Notes on a minibinder for a pyruvate/ketoisovalerate oxidoreductase domain

The residue to learn first on this target is a glutamate in the middle of a strand. It is an acid that a basic side chain can pair with, and its backbone can hydrogen-bond to a binder strand laid alongside. The target is the pyruvate/ketoisovalerate oxidoreductase catalytic domain-containing protein from Thermanaeromonas, and the binder is a 64-residue minibinder. Every structure and every binding effect described here was calculated by computer; none was measured in a laboratory.

Target sequence: MIELRFHGRYGQPVTPWAMAVATKALQQGRYVQVFENFGAFRSGAPMHTTVRISDNFIYTRSSNHTSPDIVVVLDNSLFGVTDVTRGLKPGGIVVAAGLQPEGLQALKDFRFISVPVPPGAGQEERKNALLEALADLGVIKRD

Starting binder sequence: SDPDYDEAQRLAKELGYILVYKEDPNGGEPLYPELVAAFPEEDVDEELLRELERLVRRIRRRNQ

Co-folded model of the target and the binder:
Amino acid sequence: MIELRFHGRYGQPVTPWAMAVATKALQQGRYVQVFENFGAFRSGAPMHTTVRISDNFIYTRSSNHTSPDIVVVLDNSLFGVTDVTRGLKPGGIVVAAGLQPEGLQALKDFRFISVPVPPGAGQEERKNALLEALADLGVIKRD
Amino acid sequence: SDPDYDEAQRLAKELGYILVYKEDPNGGEPLYPELVAAFPEEDVDEELLRELERLVRRIRRRNQ
Repeated sequence: MIELRFHGRYGQPVTPWAMAVATKALQQGRYVQVFENFGAFRSGAPMHTTVRISDNFIYTRSSNHTSPDIVVVLDNSLFGVTDVTRGLKPGGIVVAAGLQPEGLQALKDFRFISVPVPPGAGQEERKNALLEALADLGVIKRD
Repeated sequence: SDPDYDEAQRLAKELGYILVYKEDPNGGEPLYPELVAAFPEEDVDEELLRELERLVRRIRRRNQ
């Protein structure tokens, strides 16, 4: 079983992007769970959506999931605002688009993947780059 | 284990749906699922879909 946590802000398409991954995994014959968590119900507030993917039936129904394998950060401003690595497994992976890891103390204990994006890239381009990185990690198959 | 949850997961996967569990913003509250179409077939089995919807409503009522 693999667990991903997608971090963004209320008003951003955090759950739609998490659902794109979950849908692909479901189409590939795997079991999925999606948990949506809001911090505050106002625009710009930090939020996250968790996806579990397994080749086997998922028996847990608990929201007490606090140990992802991979954290995907959709808005790089969150690195200064919330602990996006909370509960990340030892040796776990942080994926972000166009972020330089220098000076980020929270990332010292984790593998960090900065996905390159063109200058001035919009949210759709950033999303596609992040989804390609997840495919490269073997979370989903590419087709 | 929760047999309604287990059956809902099985039916949702079979029918091309995903259960999205909404968490309380303050944490620690029971989860309640929302049924979201991922890639439902045009000729989905309506009886199975009604059963899935009934299971989701039952789970939601218990968690609220």

That glutamate is Glu36 of the target. In the starting model, the binder's first strand ran beside target strand residues 31 to 38. Binder Tyr21 and Glu23 made backbone hydrogen bonds there, and binder Lys22 formed a salt bridge with Glu36. Binder Ile18 sat in a greasy pocket of target Met19, Ala22, Leu26, Val32 and Val34. The binder's first helix covered target Phe57, Tyr31 and Arg61, while binder Phe39, in a loop, lay against target Leu26 and Gln27. Each trial below changed the parent sequence, meaning the best design so far.

Trial 1 combined the mutations p.Tyr5Leu, p.Tyr17Trp and p.Asp24Asn, and was predicted to weaken binding, so the parent sequence stayed as it was. Residue 5, on the first helix, rested on target Arg61 both before and after. Residues 17 and 24 made only slight contact with the target in either form. Leucine lacks tyrosine's aromatic ring, which may make it a poorer partner for Arg61, but the three mutations were not separated.

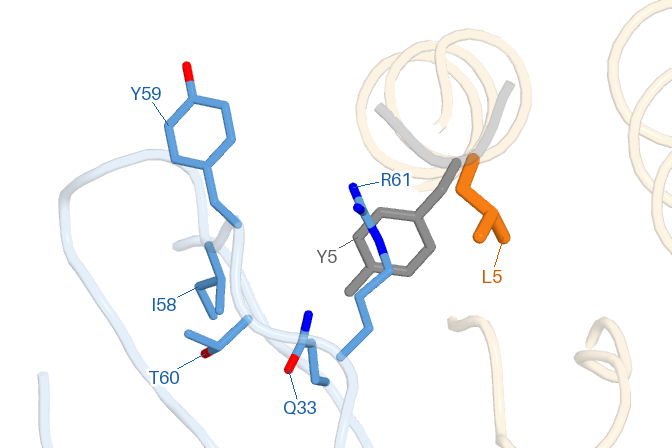
Close-up of p.Tyr5Leu near target Gln33, Ile58, Tyr59, Thr60 and Arg61, with the old side chain gray, the new one orange and the target blue. Only one of the repeated predictions is pictured each time, with dashes for its possible hydrogen bonds; the text goes by what most predictions agree on, which may be fewer bonds.

Trial 2 paired p.Leu31Pro with p.Phe39Tyr, two loop mutations, and left predicted binding about level; the parent sequence was kept. Tyr39 still lay against target Leu26 and Gln27, and its side chain added a hydrogen bond to the backbone of Leu26. Pro31 touched target Phe35, where Leu31 had held no steady contact. Tyrosine probably substitutes well here because it keeps the aromatic ring.

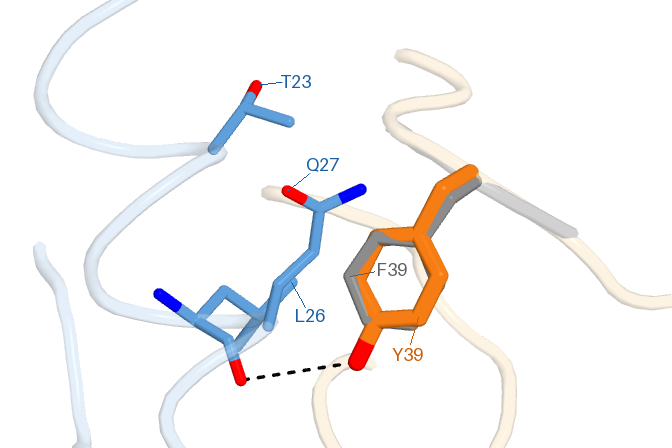
Close-up of p.Phe39Tyr near target Thr23, Leu26 and Gln27.

Trial 3 brought together p.Lys13Val, p.Ile18Leu and p.Leu31Met. The result was a large predicted loss, and the parent sequence did not change. Lys13, on the helix, had touched target Leu26, Gly29, Arg30 and Tyr31 and hydrogen-bonded to the backbone of Gly29; Val13 kept only Leu26 and Tyr31. Leu18 kept Ala22 and Leu26 but lost Met19, Val32 and Val34. Leucine is as greasy as isoleucine but differently branched, so shape may matter in this pocket.

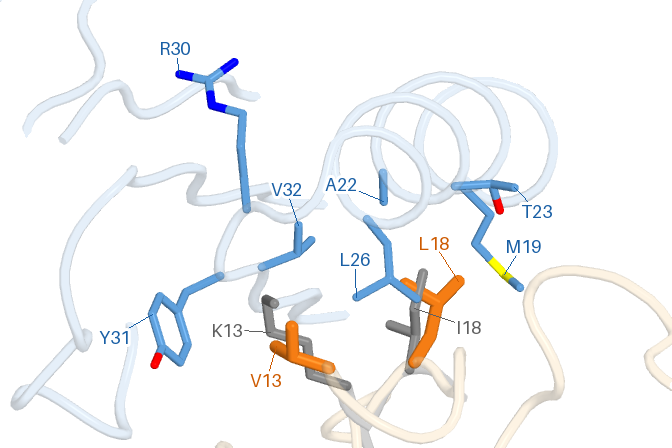
Close-up of p.Ile18Leu and p.Lys13Val near target Met19, Ala22, Thr23, Leu26, Arg30, Tyr31 and Val32.

Trial 4 tested p.Tyr17Val and p.Tyr21Phe, both on the first strand, and was predicted to weaken binding greatly. The parent sequence remained. Phe21 kept the backbone hydrogen bonds to target Val34 and Glu36 and the packing on Phe35, and residue 17 only grazed Leu26 in both forms. Lys22 no longer packed against Glu36, but these contacts do not account for so large a loss.

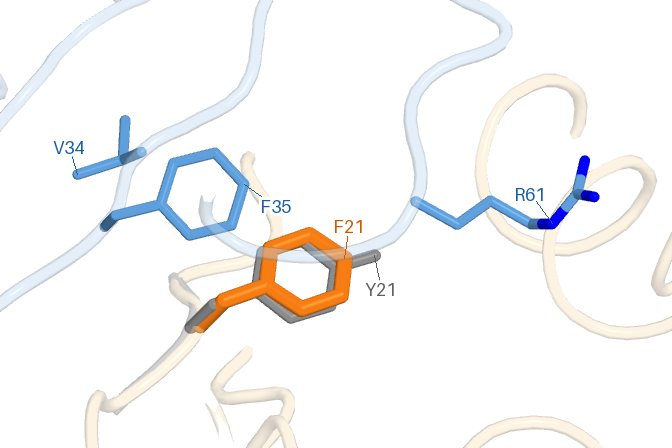
Close-up of p.Tyr21Phe near target Val34, Phe35 and Arg61.

Trial 5 joined p.Gly16Val to p.Tyr21Val. Binding was predicted to weaken, and the parent sequence was retained. Val21 preserved the strand pairing and still touched target Phe35, and Val16 gained contact with Leu26. Elsewhere, binder Gln9 moved from Tyr31 to a hydrogen bond with Gln33, Lys13 left Gly29, and Lys22 again lost its packing on Glu36. Valine offers less surface than tyrosine to cover Phe35, which may have contributed.

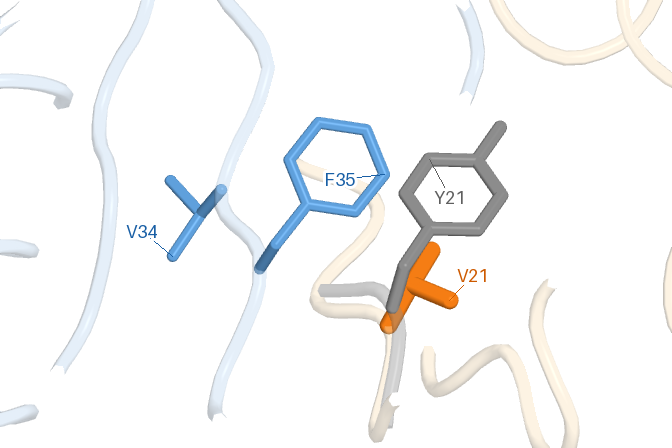
Close-up of p.Tyr21Val near target Val34 and Phe35.

Trial 6 set p.Ile18Ala beside p.Glu23Gln, with a large predicted loss; neither was carried forward. Ala18 touched only Met19 of the five pocket residues. Gln23 lost the backbone hydrogen bond to Glu36 and the contacts with Asn37 and Ser63, though its side chain hydrogen-bonded to the backbone of Phe38. Alanine is probably too small to fill the pocket, but the share owed to each mutation is unknown.

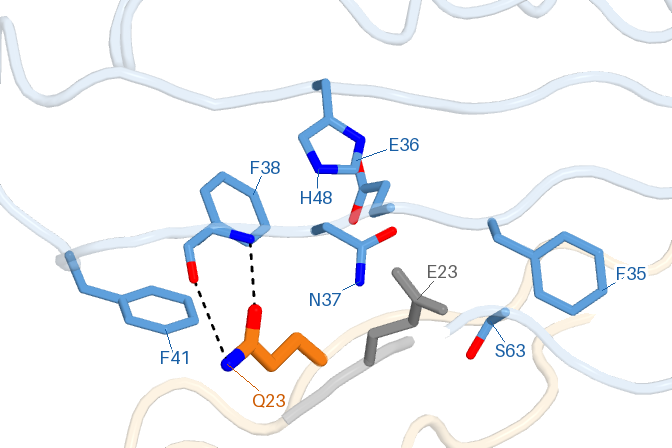
Close-up of p.Glu23Gln near target Phe35, Glu36, Asn37, Phe38, Phe41, His48 and Ser63.

Trial 7 made p.Lys13Met, p.Tyr17Met and p.Ala38Tyr together, and was predicted to weaken binding greatly. The parent sequence stood. In it, Lys13 reached target Leu26, Gly29, Arg30 and Tyr31, Tyr17 brushed Leu26, and Ala38 sat on Thr23. The model of the variant was too uncertain to say which contacts replaced these, so the cause stays open.

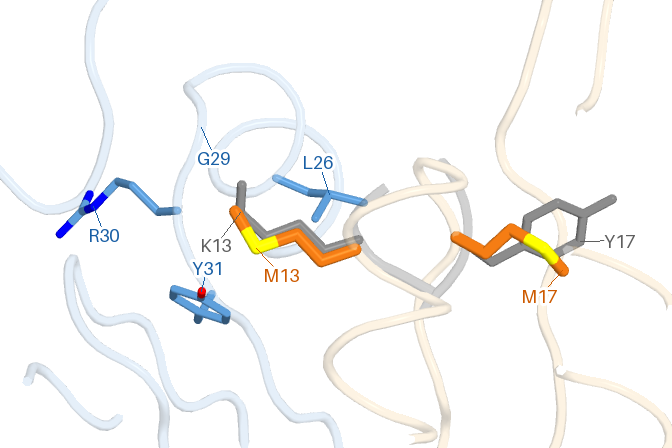
Close-up of p.Lys13Met and p.Tyr17Met near target Leu26, Gly29, Arg30 and Tyr31.

Trial 8 changed p.Arg10Lys on the helix and p.Pro25Lys in the loop after the first strand, with essentially no predicted change. The parent sequence was kept. Lys10 still lay on target Phe57, and Lys25 settled on Gly39, where Pro25 had only brushed Phe38. Lysine keeps arginine's positive charge and much of its length, which may be why it was tolerated at position 10.

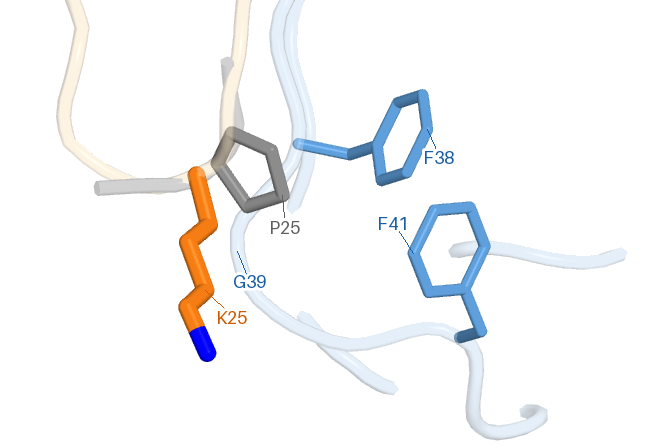
Close-up of p.Pro25Lys near target Phe38, Gly39 and Phe41.

Trial 9 combined p.Lys13Ala, p.Asp24Glu and p.Phe39Leu, and predicted binding hardly moved; the parent sequence stayed. Ala13 gave up nearly all of Lys13's contacts, while Leu39 still covered target Leu26 and Gln27. Gln9 exchanged Tyr31 for a hydrogen bond to Gln33, and Pro25 now met Gly39. Leucine is also greasy and bulky, so it could plausibly stand in for phenylalanine.

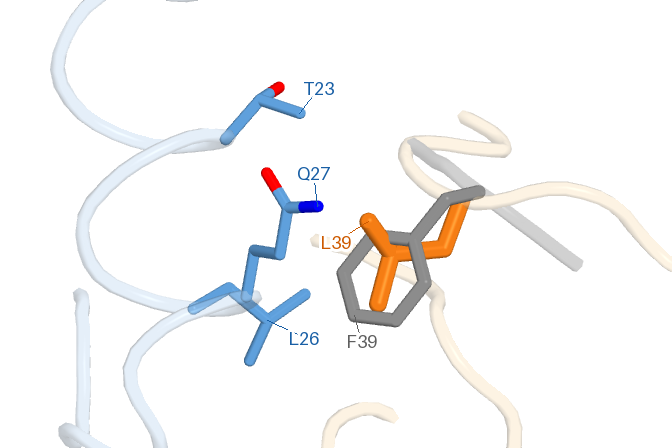
Close-up of p.Phe39Leu near target Thr23, Leu26 and Gln27.

Trial 10 introduced p.Arg10Thr, p.Leu19Lys and p.Leu31Tyr. It gave a large predicted loss and was not carried forward. Arg10 had covered target Phe57, Leu19 had grazed Val34, and Leu31 had no steady partner. No reliable arrangement emerged for the variant, so its contacts cannot be described. Threonine is shorter than arginine and uncharged, which may have cost cover over Phe57.

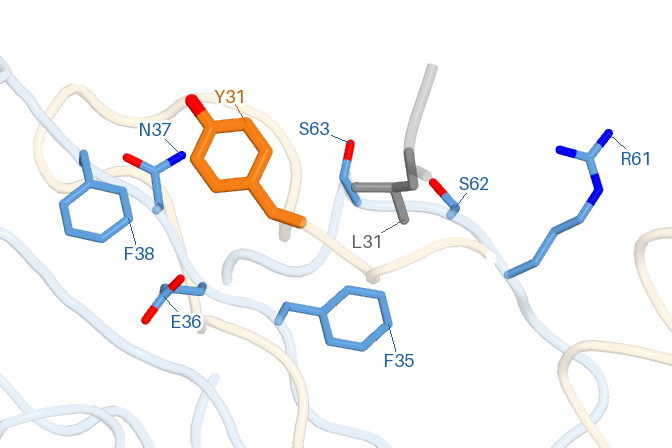
Close-up of p.Leu31Tyr, laid onto the earlier design's pose, near target Phe35, Glu36, Asn37, Phe38, Arg61, Ser62 and Ser63.

Trial 11 applied p.Leu19Ile, p.Asp24Tyr and p.Glu41Lys, and was predicted to strengthen binding. All three entered the parent sequence. Tyr24, in the loop after the first strand, packed on target Phe41, whereas Asp24 had only grazed Asn37. Pro25 also came to rest on Gly39. Ile19 still just brushed Val34, and residue 41 had no steady contact before or after. An aromatic side chain suits Phe41, a likely but unisolated source of the gain.

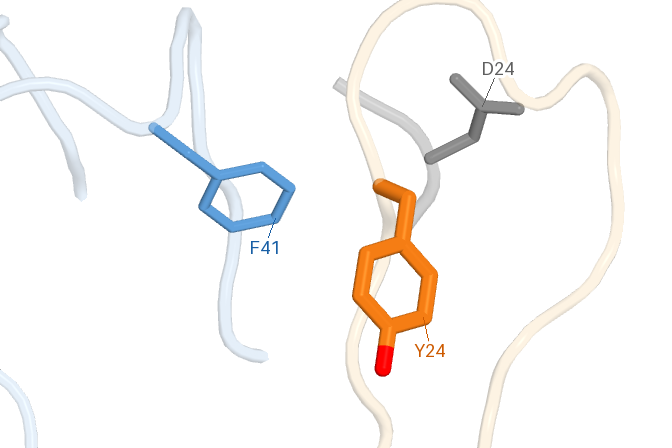
Close-up of p.Asp24Tyr near target Phe41.

Trial 12 tried p.Tyr17Glu with p.Leu31Lys, and binding was predicted to weaken, leaving the parent sequence alone. In this parent, Leu31 packed on target Phe35; Lys31 merely brushed Ser63. Glu17 grazed Leu26 much as Tyr17 had, and Tyr24 added contact with Phe38. Swapping a greasy side chain for a charged one beside Phe35 may have been unfavorable.

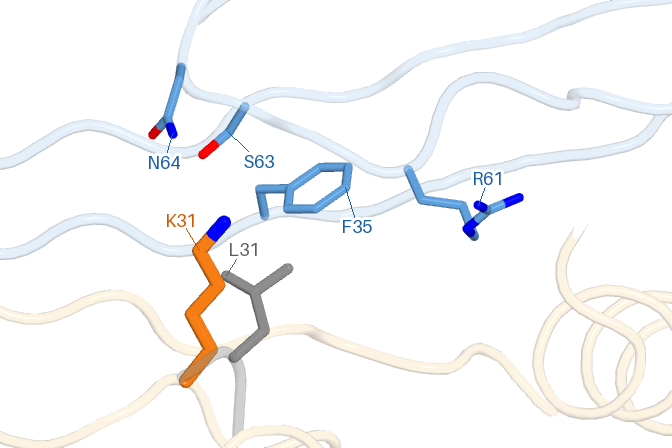
Close-up of p.Leu31Lys near target Phe35, Arg61, Ser63 and Asn64.

Trial 13 placed p.Pro30Gly and p.Val36His in the parent sequence, for a predicted gain, and both were kept. His36, on the second strand, packed on target Met19 just as Val36 had, and residue 30 made no steady contact in either form. The contacts therefore leave the improvement unexplained.

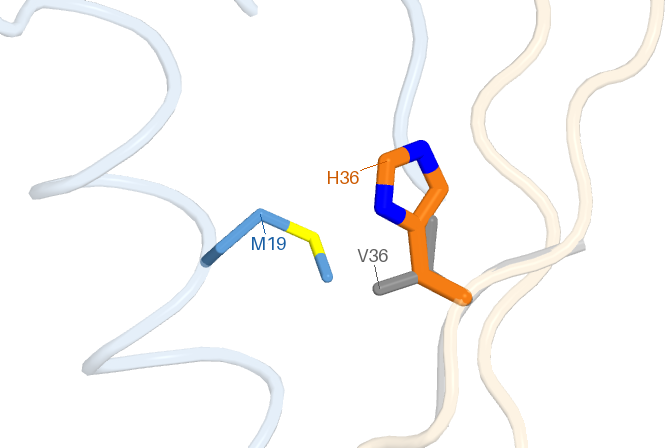
Close-up of p.Val36His near target Met19.

Trial 14 added p.Val20Ile, p.Leu31Pro and p.Phe39Tyr, and was predicted to strengthen binding; all three joined the parent sequence. Ile20, on the first strand, stayed on target Met19 and Val34, and Tyr39 stayed on Leu26 and Gln27. Pro31 gave up Phe35, Glu23 lost its hydrogen bond to Asn37, and His36 left Met19. The last two mutations had made little difference together in an earlier parent, so isoleucine's extra bulk against Met19 and Val34 may have helped.

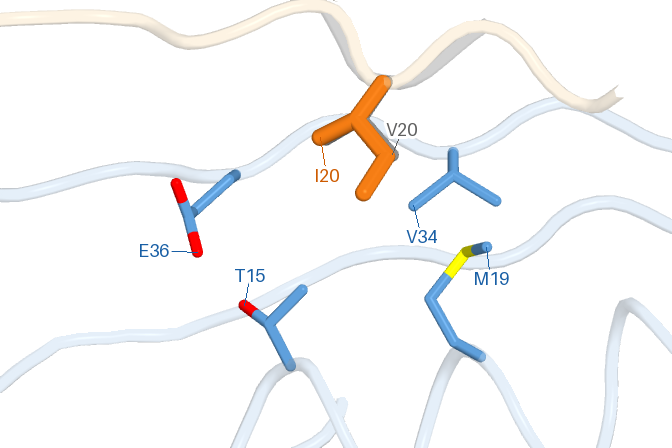
Close-up of p.Val20Ile near target Thr15, Met19, Val34 and Glu36.

Trial 15 tested p.Ile19Leu, p.Ala38Glu and p.Tyr39Pro, and a large predicted loss followed. The parent sequence was unchanged. Pro39 held no steady contact where Tyr39 had covered target Leu26 and Gln27, and Glu38 only grazed Thr23 and Gln27. Asp2 also left Arg61, and Lys13 left Gly29. Proline has no aromatic ring to cover Leu26, a plausible part of the loss.

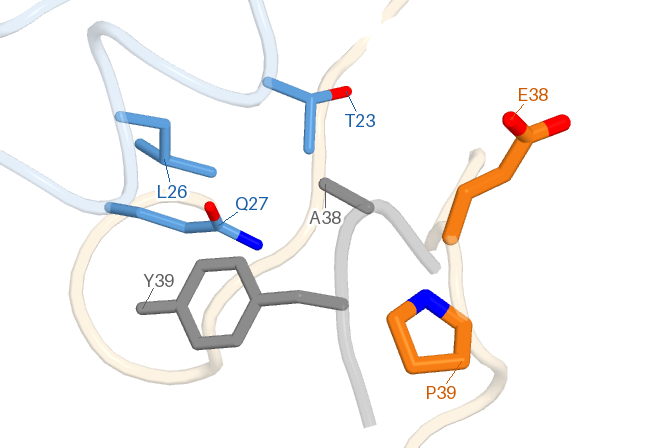
Close-up of p.Tyr39Pro and p.Ala38Glu near target Thr23, Leu26 and Gln27.

Trial 16 united p.Asp2Ile, p.Asp6Gly and p.Ile18Val, and was predicted to weaken binding, so the parent sequence held. Val18 kept target Met19, Val32 and Val34 but lost Ala22 and Leu26. Ile2 and Gly6 only grazed Arg61 and Phe57, which Asp2 and Asp6 had packed against. Valine is smaller than isoleucine and probably fills the pocket less completely.

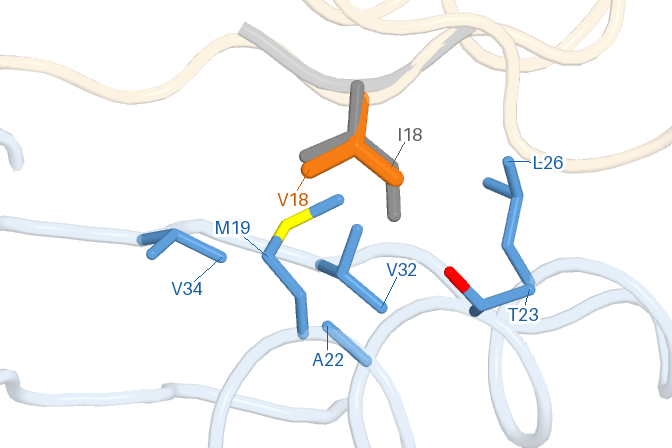
Close-up of p.Ile18Val near target Met19, Ala22, Thr23, Leu26, Val32 and Val34.

The best design overall was therefore the parent sequence left by trial 14, with a large predicted gain over the starting binder. It carried p.Leu19Ile, p.Val20Ile, p.Asp24Tyr, p.Pro30Gly, p.Leu31Pro, p.Val36His, p.Phe39Tyr and p.Glu41Lys.

Final binder sequence: SDPDYDEAQRLAKELGYIIIYKEYPNGGEGPYPELHAAYPKEDVDEELLRELERLVRRIRRRNQ

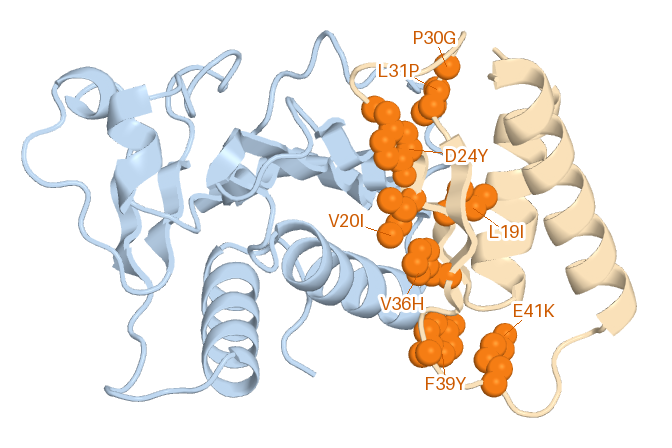
The whole final complex, target pale blue and binder pale orange, with the side chains that differ from the start as orange spheres.

What does this target want from a binder? The predictions favor a strand beside target residues 34 to 38, with a lysine at binder position 22 to pair with Glu36. At position 18 they favor isoleucine: leucine, valine and alanine each touched less of the pocket and came with losses, though always alongside other mutations. Isoleucine at position 20 looks suitable against Met19 and Val34.

Tyrosine is the better-supported choice at position 21, since phenylalanine and valine both appeared in weakened variants despite keeping the strand pairing. At position 24, tyrosine reached Phe41 and came with a gain, while asparagine and glutamate did not. Position 39 needs a large greasy or aromatic side chain over Leu26 and Gln27; phenylalanine, tyrosine and leucine all served, and proline is best avoided. Position 10 should stay long and positively charged over Phe57.

Other positions call for caution. Lys13 makes many contacts, yet alanine there came without a predicted loss, so its importance is unsettled. Tyr17 barely meets the target, but every variant that replaced it was predicted to be weaker, which the contacts do not explain. Replacing Ala38 with tyrosine or glutamate also accompanied large losses. Because the mutations were tested in groups, these are preferences to test one at a time.